A single phenylalanine stands out at this site, the only aromatic residue on a surface crowded with charged side chains. It belongs to our target, the acyl carrier protein from Holospora.

Here is the target: MGIDHSNSSVSLETKKKSVDEVFREISEILSQSVAHGKEITMESSITGTFGADSLDQIELVMDLERKFGCKISDEDISKLGTVGEIVELIMRLSSCEEKV

And here is the starting antibody Fv: VH: EVQLQESGAELVRPGTSVKMSCKAAGYVRKNADTGWVKQRPGHGLEWIGDIYAKFGYVNYNEKFKGKATLTADTSSSTAYMQLSSLTSEDSALYYCARKEYSLSGYKEYWGQGTLVTVSA VL: DIVMTQSPASLSASVGETVTITCRASENIDDYLTWYQQKQGKSPQLLVYNANTLAEGVPSRFSGSGSGTQFSLKINSLQPEDFGSYYCQHSYGVPQTFGTGTKLEIK

The predicted pose of the binder on its target:
Amino acid sequence: MGIDHSNSSVSLETKKKSVDEVFREISEILSQSVAHGKEITMESSITGTFGADSLDQIELVMDLERKFGCKISDEDISKLGTVGEIVELIMRLSSCEEKV
Amino acid sequence: EVQLQESGAELVRPGTSVKMSCKAAGYVRKNADTGWVKQRPGHGLEWIGDIYAKFGYVNYNEKFKGKATLTADTSSSTAYMQLSSLTSEDSALYYCARKEYSLSGYKEYWGQGTLVTVSA
Amino acid sequence: DIVMTQSPASLSASVGETVTITCRASENIDDYLTWYQQKQGKSPQLLVYNANTLAEGVPSRFSGSGSGTQFSLKINSLQPEDFGSYYCQHSYGVPQTFGTGTKLEIK
């Protein structure tokens, strides 16, 4: 039973982020844009709690893509309502960039 | 105030499985992360994994993959951990911890621990 | 995995003394460091998160500091209720490993 000889260099693998990291990074983006000093929790609603309009949402998506190095599809964007949903999306997308 | 109640102590034989529970009561947030921690004398604390109950998303410590299985039931605010193929090394106190993320008001709530004793 | 090493492993001190416990990470973890207190027979309790932020209800005699790989928990003017064990834990990636622990005993 041989071990696979394929390369498994650390430089080829992306470290899996914790929920703590993703939540804090998203919260920092929101604090600088739409939160306006409001409390940020997993339950916070982008449009409801923070009052984000459609331009705010487009800018938020661009900031998320830049920060996390991912692409967020139009389909995924339409499902984003709360911070917790954004965290789940980023955690899911980050695992797609992960090399086995 | 949120309180976590873990299931009671277990005395089990090697090679079997055990499933323990962690139930949140009080005013609980819908979107919380439940972590599981092992404590043995002389070995400190070991992180087993987390489950984000609303989405069923699980992160495992690789040491515990295949040993531990994390599940949750959001309707009852209960998280579960199953330990399989038990050995004496699995005898420990197991805590659950509920993490409620907030930029300015982060909180954690810990259960009282479930003692598992694996005896031949 | 990131290894978290605490020192000292045990420490004896008197009420009123000031003590410092250190935690070292084997890799940079920025400020993703949490401190816990565990009193005998009780579950761990949150003291400090994000390296230097006191959790709600924690007395101001506790303070956390550090970033990167070196972190400290300082307890000014020890009180009888401060004796017990202290653990650090990182949350920079997965797995989120704990430190080796420090037992603080009354002298």

Every structure and every verdict on binding comes from computation, with nothing measured. Binder residues carry H: or L: for the heavy or light chain, target residues have no prefix, and numbering is sequential along each chain.

Our phenylalanine is Phe23. At the start, H:Tyr101 rests against it, while the rest of CDR-H3 follows the loop at Glu39 and Ile40. CDR-H2 reaches the helix bearing Glu88, and the light chain covers Asp20, Glu21 and Arg24. Each mutant is made from, and compared with, the best design so far, our baseline.

## Mutant 1

Introduced into CDR-H3, H:S102P and H:G105S give a severely compromised predicted affinity. H:Ser102 hydrogen-bonds to Glu39 in the baseline, whereas H:Gly105 only grazes it. Proline lacks the hydroxyl and constrains the backbone, either of which may matter, but the mutant has no reliable placement to inspect.

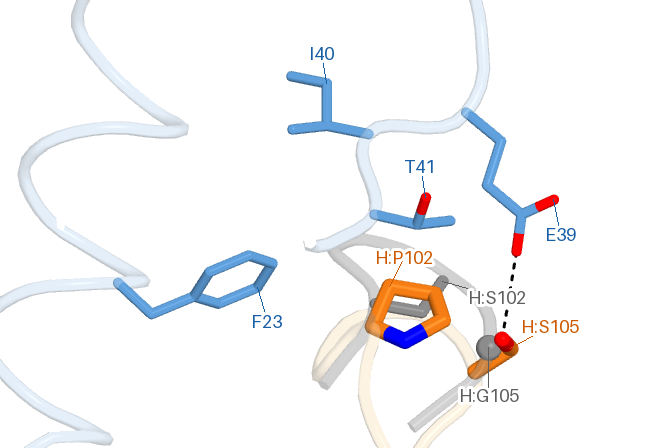
H:S102P and H:G105S near Glu39 and Ile40, with old side chains gray, new ones orange and target residues blue. In every panel, a dashed line is a polar contact in that particular model; the description keeps to bonds found in a majority of the models.

## Mutant 2

Predicted binding by the H:F55I, H:Y101P variant trails the baseline. Originally, H:Phe55 lies against Gly84, Glu85 and Glu88, and H:Tyr101 covers Val19, Asp20, Phe23 and Met42. With both rings gone, the binder settles elsewhere, isoleucine by Arg66 and proline by Ile58 and Met62.

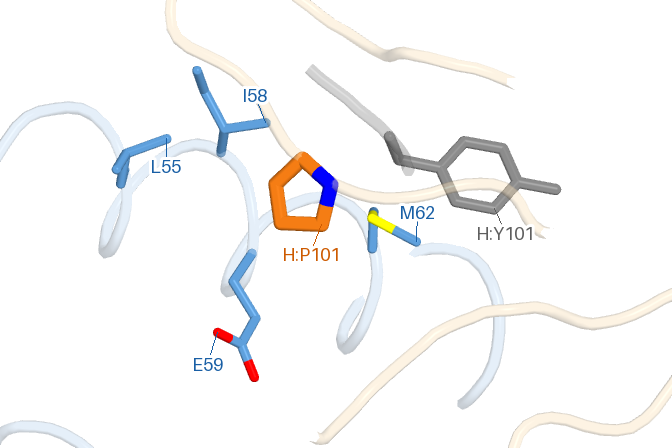
H:Y101P near Ile58, Glu59 and Met62, with the old binder overlaid on the new pose.

## Mutant 3

With H:D33F and L:Y32K, the binder is expected to bind much less strongly, and no dependable complex emerges. H:Asp33 only brushes Val19, but L:Tyr32 spans Asp20, Glu21 and Arg24. Lysine might suit those acids, yet it gives up a flat ring and brings positive charge near Arg24.

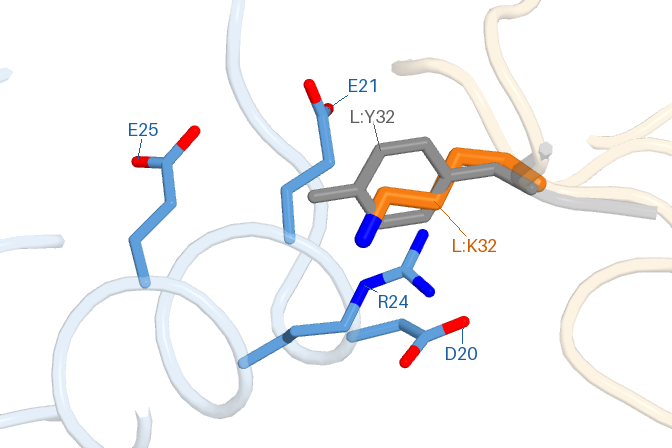
L:Y32K overlaid on the earlier pose, beside Asp20, Glu21 and Arg24.

## Mutant 4

In CDR-H2, H:F55N and H:N59W sharply compromise the computed affinity. They remove the ring beside Glu88 and replace the asparagine that hydrogen-bonds to Lys16 with a bulky indole. Without a credible pose, we cannot apportion the cost.

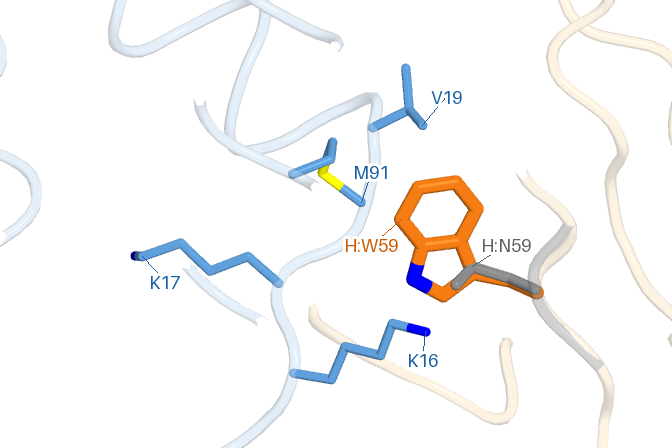
H:N59W overlaid on the earlier pose, near Lys16, Val19 and Met91.

## Mutant 5

Modelled binding with H:L103V, H:G105K, L:Y92D and L:G93Q resembles that of the baseline, which we keep. Valine preserves the backbone bond to Ile40 and adds contact with Phe23, while lysine hardly reaches Glu39. Glutamine trades a backbone bond to Glu21 for contact with Lys15, and aspartate puts a like charge where tyrosine met Glu21. Gains and losses may cancel.

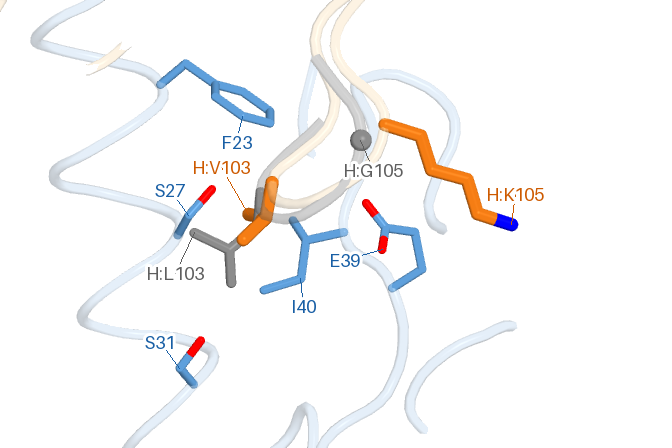
H:L103V and H:G105K near Phe23, Glu39 and Ile40.

## Mutant 6

Given H:S102H, H:S104R, L:Y32V and L:N50Q, the binder should bind far less strongly, by prediction. Both serines hydrogen-bond to Glu39 in the baseline, where L:Tyr32 leans on Arg24 and L:Asn50 hydrogen-bonds to it. Disturbing both regions together may explain why no convincing pose remains.

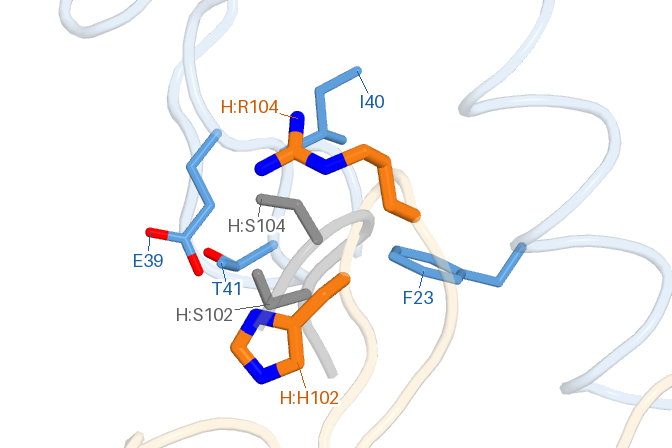
H:S102H and H:S104R near Glu39, Ile40 and Thr41.

## Mutant 7

Together, H:Y57I, H:N59Y, L:Y32D and L:Y92V lower the predicted affinity. The old residues meet Met91, Lys16 and the helix around Glu21. Now the binder relocates: H:Tyr59 bonds to the Arg66 backbone, L:Asp32 pairs with Lys71, and the other new side chains contribute little contact. Even a new salt bridge apparently cannot replace the original interface.

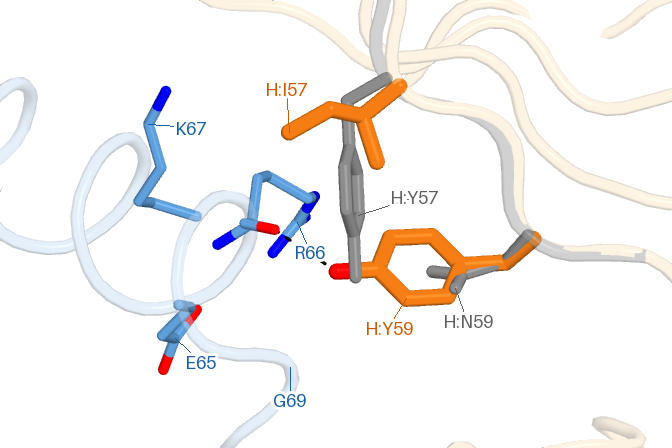
H:N59Y and H:Y57I near Arg66 and Gly69, with the old binder overlaid on the new pose.

## Mutant 8

Computed binding by the H:F55R, H:G105S variant surpasses the baseline, and we carry both substitutions forward. Arginine keeps phenylalanine's contact with Glu88, though not with Gly84 or Glu85, and H:Tyr52, H:Lys54 and H:Tyr57 also close in on Glu88. A cation may suit this acidic spot despite nearby Arg92. Serine, like glycine, scarcely touches Glu39, but neither substitution is tested alone.

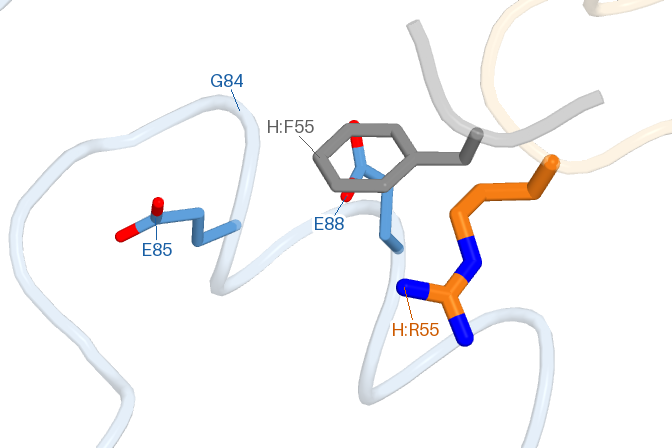
H:F55R beside Gly84, Glu85 and Glu88.

## Mutant 9

With L:D31P and L:G93R, we expect the binder to bind less strongly. Proline forfeits the salt bridge to Arg24, and position 93 loses its backbone bond to Glu21. The pose changes, leaving arginine loosely near Cys96 and Lys99. The lost charge pair may have helped orient the light chain.

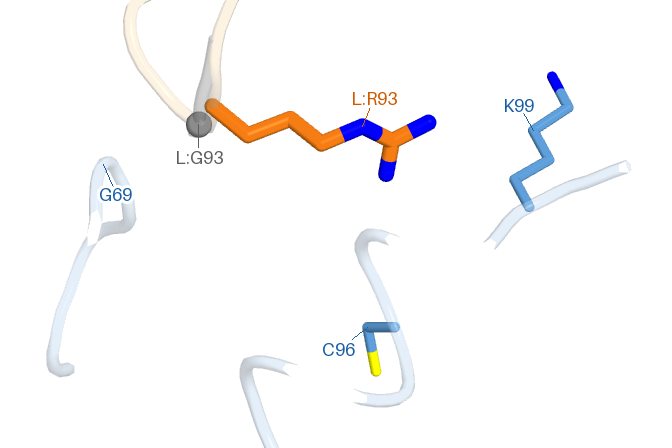
L:G93R near Gly69, Cys96 and Lys99, with the old binder overlaid on the new pose.

## Mutant 10

Introducing H:S102T, H:L103I, L:Y32V and L:V94T greatly compromises the predicted affinity, leaving no trustworthy pose. The CDR-H3 changes look mild, but add branching where the loop hydrogen-bonds to Glu39 and Ile40. L:Val94 only skims Lys16. Losing the L:Tyr32 ring over Asp20, Glu21 and Arg24 is another plausible cause.

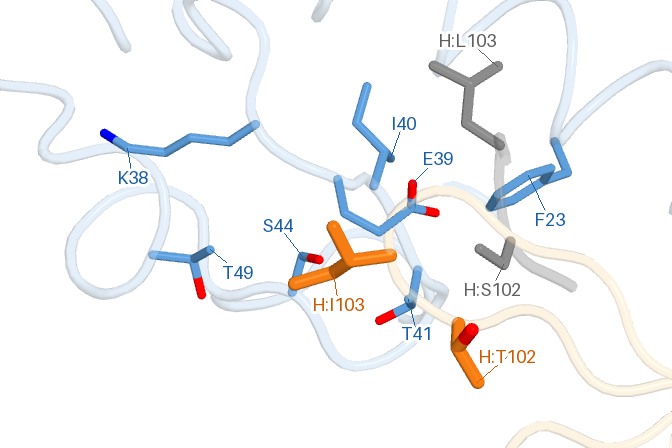
H:L103I and H:S102T overlaid on the earlier pose, near Phe23, Glu39 and Ile40.

## Mutant 11

Modelled binding with H:S102L and L:P95K falls far behind the baseline. Leucine cannot make serine's hydrogen bond to Glu39 and finds no lasting partner. Lysine, replacing a proline without steady target contact, forms a salt bridge with Glu98 in a different pose, which seems poor compensation.

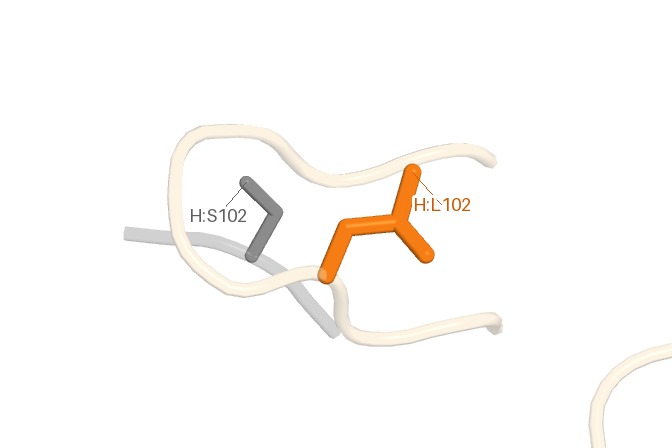
H:S102L, with the old binder overlaid on the new pose and no target residue close enough to draw.

## Mutant 12

Carrying H:N31D, H:Y101W, H:S104D and L:S91R, the binder is predicted to bind much less strongly. Tryptophan covers tyrosine's patch without its hydrogen bond to Asp20, and arginine swaps a backbone bond to Ser18 for a salt bridge with Asp20. H:Asp31 now faces Glu43 with a like charge instead of a hydrogen bond, and H:Asp104 loses hold of Glu39. Acid against acid is a likely liability.

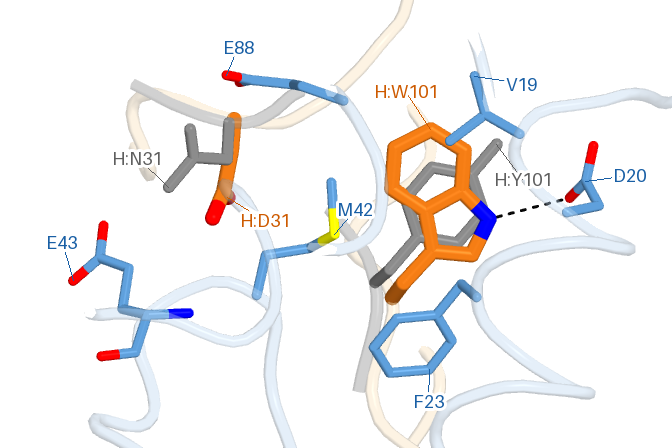
H:Y101W and H:N31D near Asp20, Phe23, Met42 and Glu43.

## Mutant 13

H:L103V and L:G93H improve the computed affinity, giving us a new baseline. As in mutant 5, valine reaches Phe23 while keeping the backbone bond to Ile40, although here the one to Glu39 goes. Histidine exchanges glycine's backbone bond to Glu21 for a hydrogen bond with Lys15. These gains seem to outweigh lost bonds to Lys16 and Ser18 and binder acids approaching Asp20.

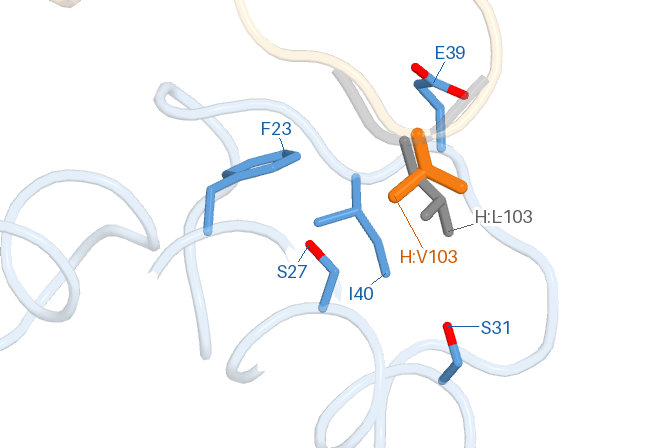
H:L103V near Phe23, Glu39 and Ile40.

## Mutant 14

Predicted binding with H:Y52I, H:K54I, H:S104R and L:Y92K exceeds the baseline, so all four stay. The pose shifts. H:Ile52 still touches Val19 and Glu88, and H:Ile54 lies against Gly84 and Glu85, although the old hydrogen bond and salt bridge to Glu88 disappear. Arginine gives up serine's side-chain bond to Glu39 but lies along it and bonds to the Gly37 backbone.

Where tyrosine only grazed Glu21, L:Lys92 forms a salt bridge, and its backbone bonds to Ser18. Charge matching plausibly helps, though the credit is shared. H:S104R also appears in mutant 6, so its company evidently matters.

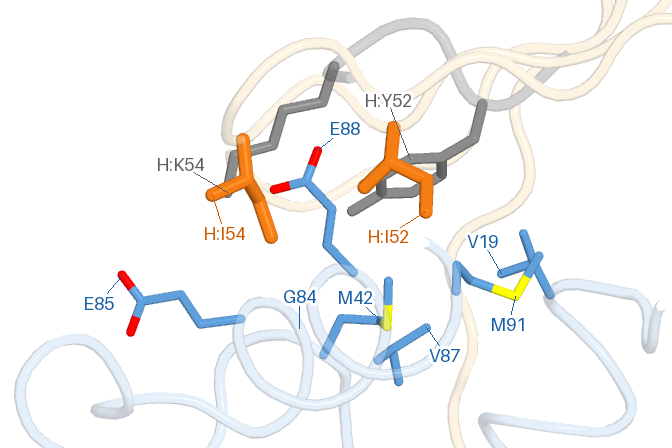
H:Y52I and H:K54I near Val19, Gly84, Glu85 and Glu88.

## Mutant 15

With H:Y57H and H:S102G, the binder is expected to bind less strongly. Histidine keeps tyrosine's contact with Glu88, Met91 and Arg92, but loses its hydrogen bonds to Lys16, Glu88 and Met91. Glycine drops serine's bond to Glu39. H:Arg104 gains a salt bridge there, apparently too little to compensate.

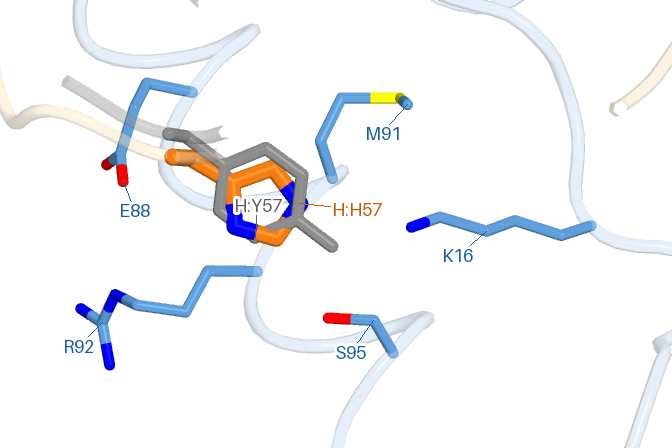
H:Y57H near Lys16, Glu88, Met91 and Arg92.

## Mutant 16

Introduced together, H:D50A, H:N59L, H:Y101K and L:Y32F badly compromise the modelled affinity. H:Asp50 has little contact to lose, but the others abandon Lys16, the Phe23 patch and the Arg24 region. In a different pose, leucine meets Leu55, lysine pairs with Asp56 and phenylalanine lies by Ala52. A charge may fit poorly on the largely nonpolar patch that H:Tyr101 covered.

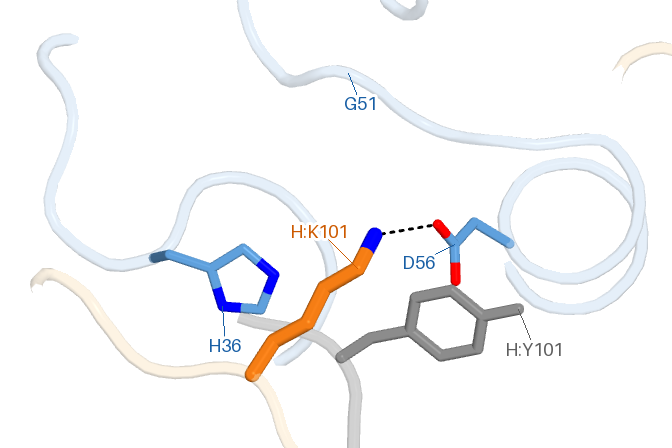
H:Y101K near His36, Gly51 and Asp56, with the old binder overlaid on the new pose.

## Mutant 17

Computed binding with H:I54K, H:Y57I, H:S105M and L:D31S lags far behind the baseline, with no reliable pose. Lysine merely restores an earlier residue near Gly84 and Glu85. The others remove the tyrosine linking Lys16 to Met91, a hydroxyl now bonded to Glu39, and the acid paired with Arg24, any of which could contribute.

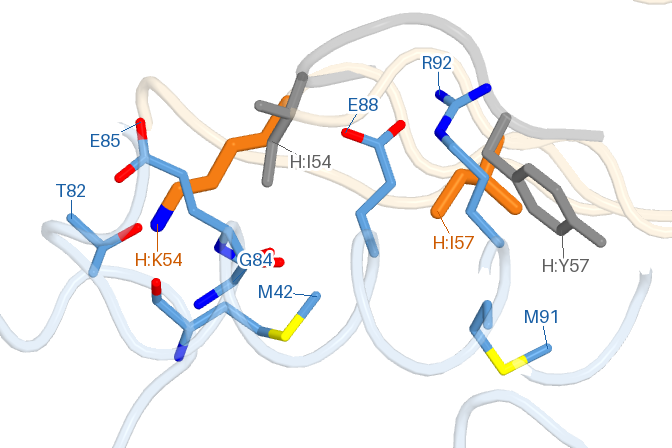
H:Y57I and H:I54K overlaid on the earlier pose, near Gly84, Glu88 and Met91.

## What the target asks for

The best design is mutant 14, predicted to bind far better than the start, with a confidently modelled interface. It carries H:Y52I, H:K54I, H:F55R, H:L103V, H:S104R, H:G105S, L:Y92K and L:G93H.

Here is its sequence: VH: EVQLQESGAELVRPGTSVKMSCKAAGYVRKNADTGWVKQRPGHGLEWIGDIIAIRGYVNYNEKFKGKATLTADTSSSTAYMQLSSLTSEDSALYYCARKEYSVRSYKEYWGQGTLVTVSA VL: DIVMTQSPASLSASVGETVTITCRASENIDDYLTWYQQKQGKSPQLLVYNANTLAEGVPSRFSGSGSGTQFSLKINSLQPEDFGSYYCQHSKHVPQTFGTGTKLEIK

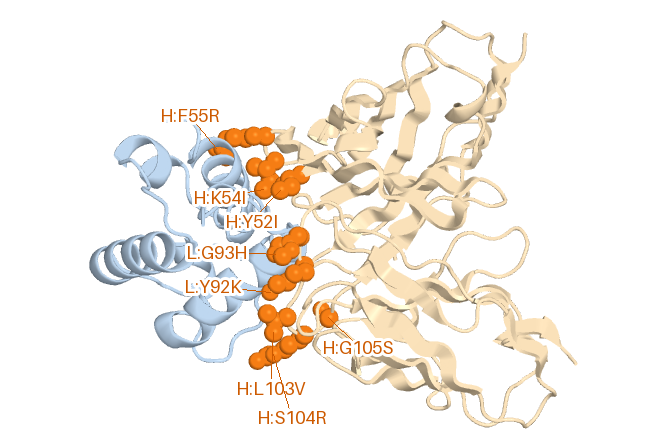
The final complex, with the target pale blue, the binder pale orange and side chains that differ from the start as orange spheres.

Because substitutions come in groups, our lessons about single positions are inferences. The predictions favor H:Tyr101 over Val19, Phe23 and Met42, with compact H:Val103 against Phe23 and Ile40. Glu39 seems to want small hydroxyl side chains at H:102 and H:105, with room for arginine at H:104. Around Glu88, they favor isoleucines at H:52 and H:54, arginine at H:55 and tyrosine at H:57, with H:Asn59 bonding to Lys16.

On the light chain, they favor L:Tyr32 across Asp20, Glu21 and Arg24, an acid at L:31 for Arg24, lysine at L:92 for Glu21, and histidine at L:93 beside Lys15.

Avoid placing acids against Glu21, Glu39 or Glu43, and be wary of replacing H:Ser102, H:Tyr101, H:Tyr57, H:Asn59, L:Asp31 or L:Tyr32: every mutant that replaces one of them is predicted to bind less well.